# Mutating a minibinder against an OmpR family regulator

The target is a DNA-binding response regulator of the OmpR family, from Parvularcula.

Target sequence: MTTTLILLAEDNVMIGMMMQLDLQDAGYEVAGPAVTNAAALKLLAGSRPALALVDIDLKDGDSGLDLARTLKDEFDVPTLFVTGQTQEASGEALGVLTKPFQSETLLSSVEAALDYIRTGTQPAPQPGLIWF

Starting binder sequence: DDREAFKALMESVRAKLPRLKRKKKGGGGNDEDYEEDIEELVKLIKELMDIVDKRYARRREEGEDEEEVEEEYRRERRRIRRVLREILRELLQ

Predicted complex (target, then binder):
């Protein structure tokens, strides 16, 4: 049995740890949380994640938009943005989950994103979650 | 001893909680100290989870029934994650 690996890029340490704990509790493995683009990319050296969860605003002025583009173009890793800043989200990602969110919403959004990747069928939109 | 190491780490986590709550309410003059304390708390939580992971790995190497060991591992991790999540949630309020 292979465990699905999720890459997590989030610079708020407590939010990142809560997301990591929620994902692990649901049975996912987590690479991260990484607080910079460089740290996130270093985590790809071991395994290719099935999905990246990326905040648009990262530490030291790093942009999650740039990370998502690199992940898509260079590593073929799809992204779901998880952010309070939605105005710049674009087709580099599958969609956007808006902060704040409940743990249940995080987990259902990840499941929907993985289903989208597997089937090519765009999931239904819901409050706080937009697909591109 | 894994049980004693786990217990000591949990006590360290619990001891930090009141200090962090006071720093949060006391205002922004100690933002760097507060963030360093948060990062140390997160490291302690990761060490707690590592202890559980290593115990599980040892039991697998010893040839115990893999399905039973995996089920116990998931229950133990879930219980610990629930406690740690509650602690983290209190700090975020």
């Amino acid at each position: 049995m292979t465990t699905t690996l999720i890459l997590l890029a989030e610079d708020n340490v407590m939010i990142g740890m809560m997301m990591q704990l929620d994902l692990q509790d649901a049975g996912y493995e987590v690479a991260g949380p990484a607080v910079t683009n460089a740290a996130a990319l270093k985590l790809l050296a071991g395994s290719r994640p099935a999905l990246a969860l990326v905040d648009i605003d990262l530490k030291d002025g790093d942009s999650g938009l740039d990370l998502a583009r690199t992940l898509k173009d260079e590593f073929d890793v799809p992204t779901l943005f998880v952010t309070g800043q939605t105005q710049e989200a674009s087709g580099e990602a599958l969609g956007v989950l808006t902060k704040p969110f409940q743990s249940e919403t995080l987990l259902s959004s990840v499941e929907a994103a993985l289903d989208y990747i597997r089937t090519g069928t765009q999931p239904a939109p819901q409050p706080g979650l937009i697909w591109f | 001893d894994d049980r004693e190491a786990f217990k000591a780490l949990m006590e360290s986590v619990r001891a930090k909680l009141p200090r962090l709550k006071r720093k949060k309410k006391g205002g922004g003059g100690n933002d760097e100290d507060y963030e360093e304390d948060i990062e140390e708390l997160v490291k302690l939580i990761k060490e707690l989870m590592d202890i559980v992971d290593k115990r599980y790995a040892r039991r697998r190497e010893e040839g115990e029934d893999e399905e039973e060991v995996e089920e116990e591992y998931r229950r133990e991790r879930r219980r610990i994650r629930r406690v740690l999540r509650e602690i983290l949630r209190e700090l975020l309020q």

All structures and binding outcomes here are computed predictions, not measurements.

## Binder helices 2 and 3

What do R77P and L88F, both in binder helix 3, do to the starting baseline?

Result: The pair is expected to hurt. The binder cannot be placed reliably, so the fate of R77's hydrogen bond to target Q24 and L88's packing against target M14 and M18 is unknown. Proline may disrupt the helix, but neither mutation is tested alone.

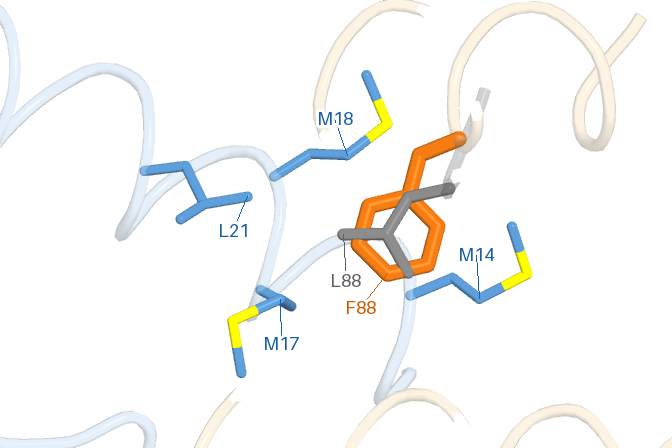
L88F with target M14, M17, M18 and L21, showing the old side chain in gray, the new in orange and target residues in blue. Only one of the repeated predictions is pictured each time, with dashes for its possible hydrogen bonds; the text follows the consensus of the predictions, so the two can differ.

How does V42T in helix 2 fare alongside R77Y?

Result: The variant comes out about level in the prediction, and the baseline stays. T42 keeps valine's contact with target V13, but both it and binder K46 lose target M17. Y77 trades the hydrogen bond to target Q24 for packing against L21.

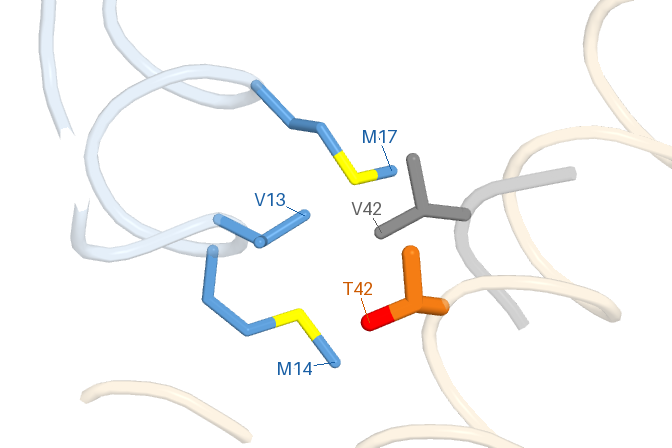
V42T with target V13, M14 and M17.

What happens with R81K in helix 3?

Result: It comes out far ahead in the prediction and becomes the baseline. Arginine lies against target L21 and forms a salt bridge with D25. Lysine keeps both, adding contact with target M18 and a salt bridge to D22, while binder R77 gains a salt bridge to target D25. With charge unchanged, the slimmer side chain probably fits better between the hydrophobic and acidic residues.

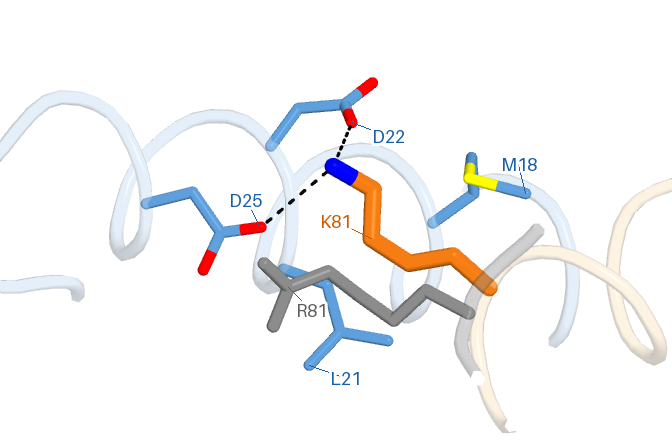
R81K with target M18, L21, D22 and D25, the old binder laid onto the new pose.

## Around target M14 and M18

What is the effect of L88K, near the end of helix 3?

Result: It is expected to hurt greatly and is dropped. Leucine rests against target M14 and M18, whereas lysine only grazes target F101. Binder K81 also loses target M18. A charged group seems poorly suited to this methionine surface.

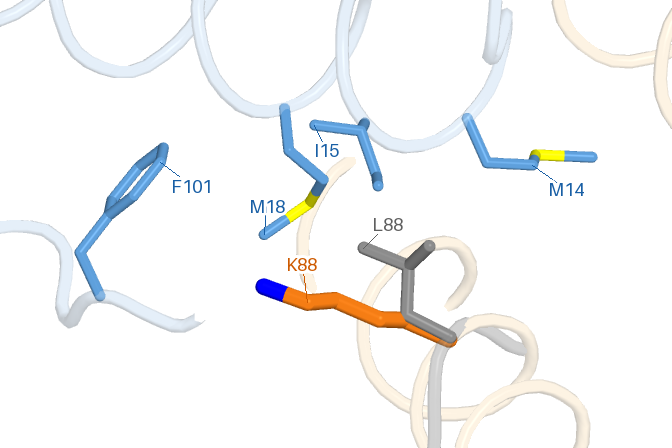
L88K with target M14, I15, M18 and F101.

How do the neighbouring mutations I87Y and L88W fare?

Result: They come out behind in the prediction and are not kept. Y87 retains isoleucine's contact with target M14, but W88 leaves M14 and M18 for target I15. Binder V42 loses target M14, and binder K81 loses target M18. The bulky rings may shift the surrounding packing.

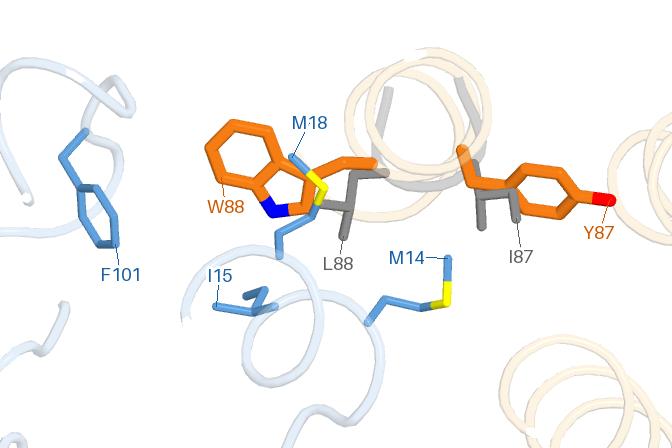
L88W and I87Y with target M14, I15, M18 and F101.

What about L88S with L91Q, a turn further along?

Result: This variant is expected to hurt, so the baseline holds. Serine only brushes target M14 and M18, which leucine covers. Position 91 remains peripheral, with glutamine skimming target N12 as well as M14. Lost hydrophobic packing at 88 is a plausible cause, though it is not isolated.

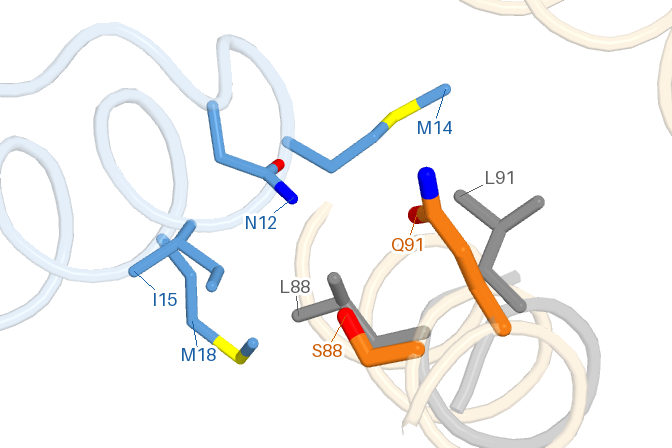
L88S and L91Q with target N12, M14, I15 and M18.

## Around target Q24 and D25

What do R77Q and L91M in helix 3 do together?

Result: They fall behind in the prediction and are set aside. Q77 keeps arginine's contact with target L21 and hydrogen bond to Q24, but loses the bond to L21's backbone and the D25 salt bridge. Binder R78 now pairs with target D25, apparently without making up the loss. M91, like leucine, hardly reaches target M14.

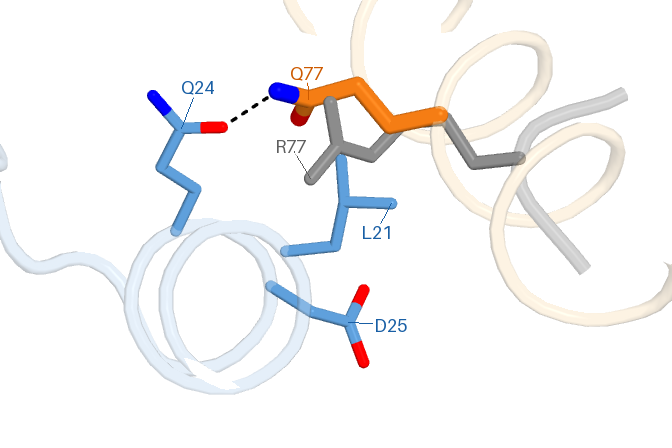
R77Q with target L21, Q24 and D25.

How does R77H fare with L88I?

Result: The pair is expected to help greatly and joins R81K in the baseline. H77 gives up arginine's salt bridge and hydrogen bonds, instead nestling against target L21, Q24 and D25 and hydrogen bonding to D25. I88 keeps target M14 and exchanges M18 for I15. Binder M49, Y73 and R74 gain contacts with target Q20, Q24 and D25, respectively. The compact ring may let the helices settle closer, but the credit belongs to the pair.

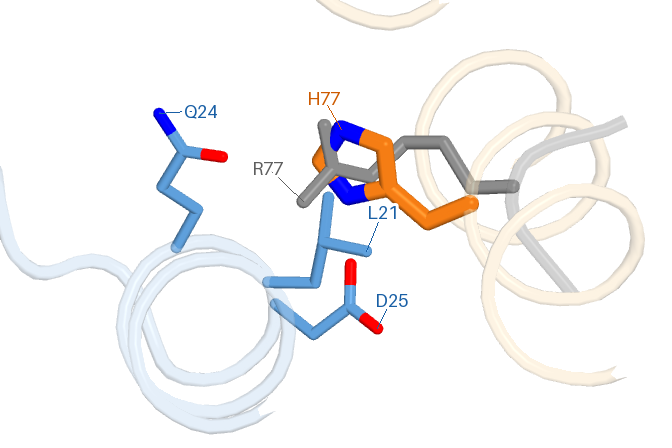
R77H with target L21, Q24 and D25.

## The rim and beyond

What comes of K7N in helix 1 with L92Q in helix 3?

Result: Little difference is expected, and neither is kept. These positions have no lasting contact with the target before or after mutation.

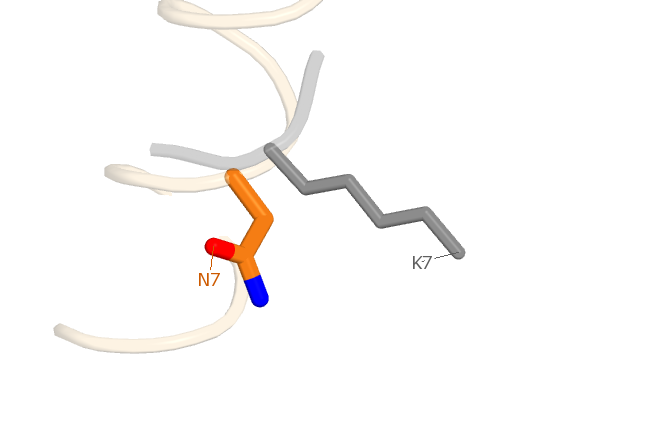
K7N, with no target residue near enough to draw.

What does D53A in helix 2 do?

Result: It comes out roughly even in the prediction, leaving the baseline as it is. Aspartate's faint contact with target Q24 disappears, as does binder K81's packing against target D22, at no evident cost.

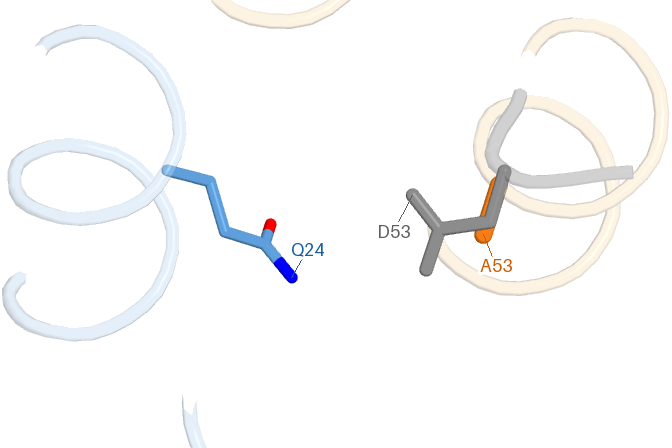
D53A with target Q24.

## Around target M17 and L21

How does H77V in helix 3 fare?

Result: It lands far behind in the prediction and is dropped. Valine scarcely reaches target L21 and loses histidine's contacts with Q24 and D25. Binder M49, Y73 and R74 also lose target Q20, Q24 and D25, respectively, suggesting that histidine helps seat this whole region.

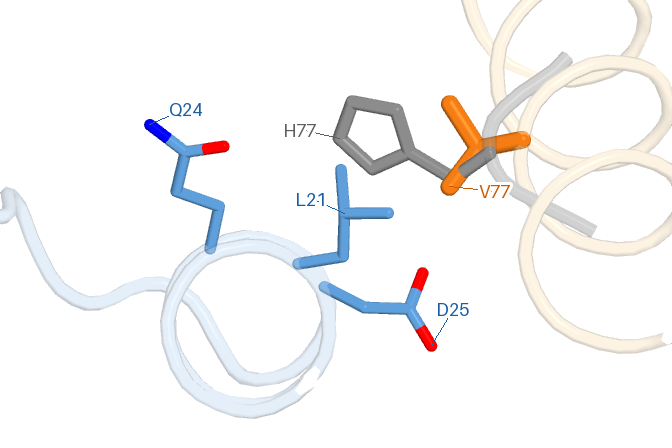
H77V with target L21, Q24 and D25.

What follows from R74A and L84T, also in helix 3?

Result: They are expected to hurt badly and are not kept. In the baseline, R74 meets target D25, and L84 sits among target M14, M17 and M18. The variant has no reliable placement, so its contacts cannot explain the outcome. Small, polar threonine may fill the methionine patch poorly, but R74A could contribute.

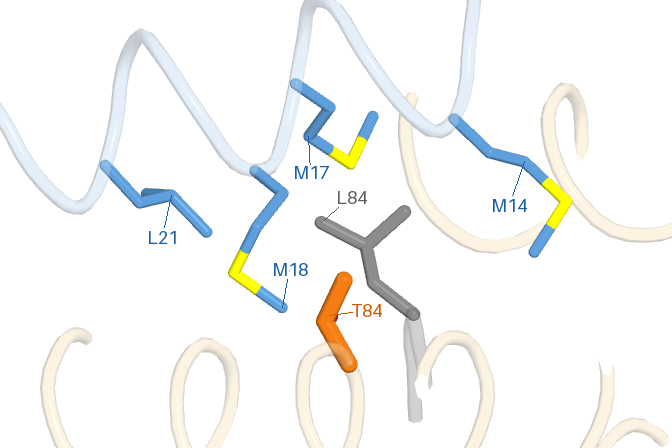
L84T with target M14, M17, M18 and L21.

What about M49N in helix 2?

Result: The prediction puts it far behind, so methionine stays. M49 spans target M17, Q20 and L21, while asparagine only grazes L21. Binder R74 also loses target D25. A short, polar side chain probably cannot cover this largely hydrophobic stretch.

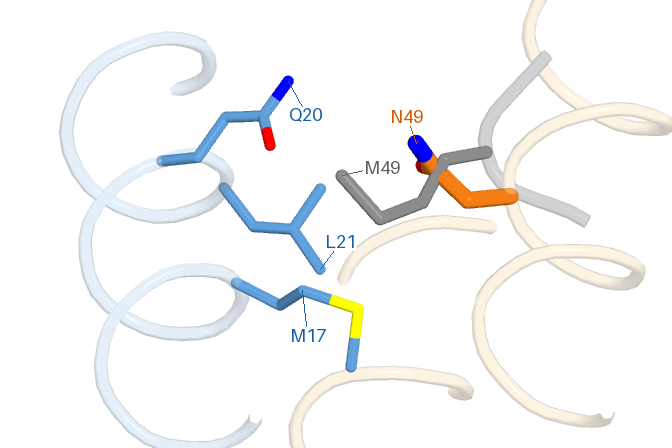
M49N with target M17, Q20 and L21.

How do H77N and L84M in helix 3 fare together?

Result: The combination is expected to hurt greatly and is discarded. M84 preserves leucine's contacts with target M14, M17 and M18, but N77 only brushes target L21 and D25. Binder M49, Y73 and R74 lose the same contacts as with H77V. That resemblance points to position 77, without clearing L84M.

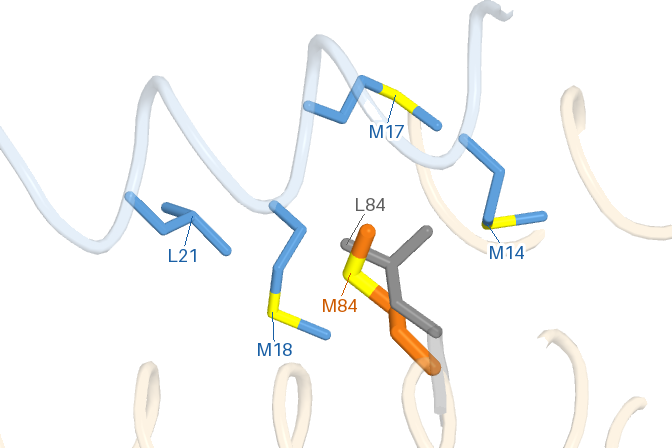
L84M with target M14, M17, M18 and L21.

What happens with L41A and I45F in helix 2?

Result: They come out behind in the prediction, and the baseline stands. Position 41 still skims target M14, and position 45 still lies against target M17. Binder K81 stops packing against target D22, but D53A tolerates that loss, so the contacts leave this outcome unexplained.

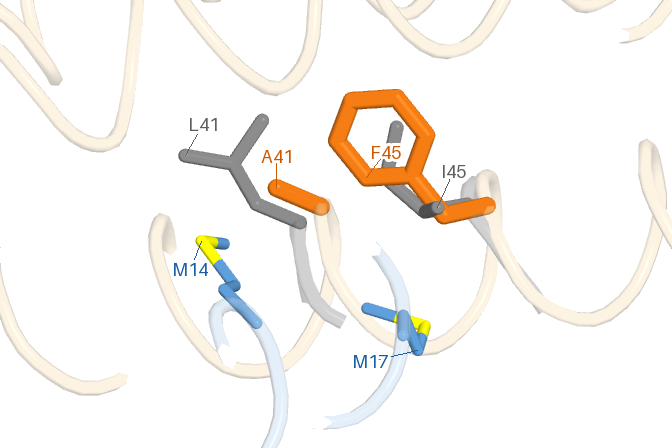
I45F and L41A with target M14 and M17.

What is the effect of L48A in the same helix?

Result: It is expected to make little difference and is not adopted. Neither side chain steadily touches the target. Binder R74 loses target D25, suggesting that this contact alone matters little.

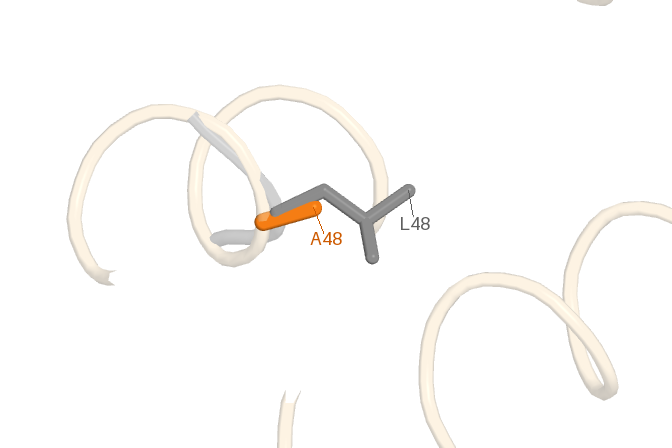
L48A, with no target residue near enough to draw.

How does I80M in helix 3 fare?

Result: It is expected to hurt, so isoleucine stays. Both side chains meet target L21. Binder D53 gains a hydrogen bond to target Q24, while binder R74 and I88 lose target D25 and I15, respectively. The longer, more flexible methionine may nudge helix 3 out of position.

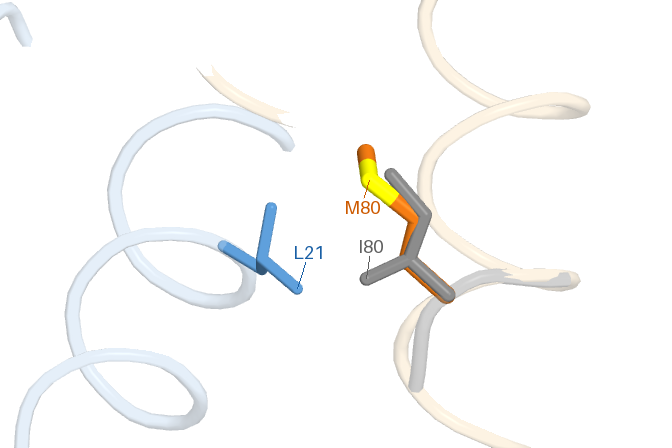
I80M with target L21.

## The whole interface

The best design carries R77H, R81K and L88I. It comes out far ahead of the start in the prediction, with a confidently modelled interface.

Final binder sequence: DDREAFKALMESVRAKLPRLKRKKKGGGGNDEDYEEDIEELVKLIKELMDIVDKRYARRREEGEDEEEVEEEYRREHRRIKRVLREIIRELLQ

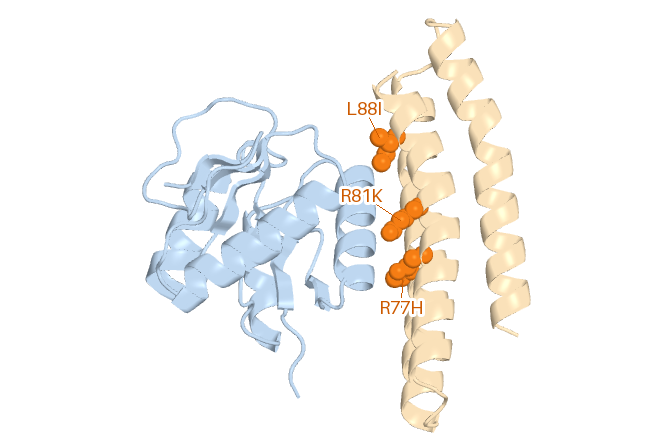
The final complex, with the target pale blue, the binder pale orange and side chains that differ from the start as orange spheres.

What does this target want from a binder?

The predictions favor hydrophobic side chains over the target's helical surface from V13 to L21. Binder V42, I45 and M49 supply them from helix 2, alongside K46's contact with target M17, and I80, L84, I87 and I88 do so from helix 3. At the polar edge, they favor lysine at binder position 81, pairing with target D22 and D25, and histidine at 77, lying against target L21 and Q24 and hydrogen bonding to D25.

They disfavor lysine at binder position 88, asparagine at 49, valine at 77 and methionine at 80. Variants with aromatic rings at 45, 87 or 88, serine at 88, threonine or methionine at 84, or proline, glutamine or asparagine at 77 also fall behind, though each carries a second mutation. The mutations tried at 7, 48, 53 and 92, which have little or no target contact, leave predicted binding about the same.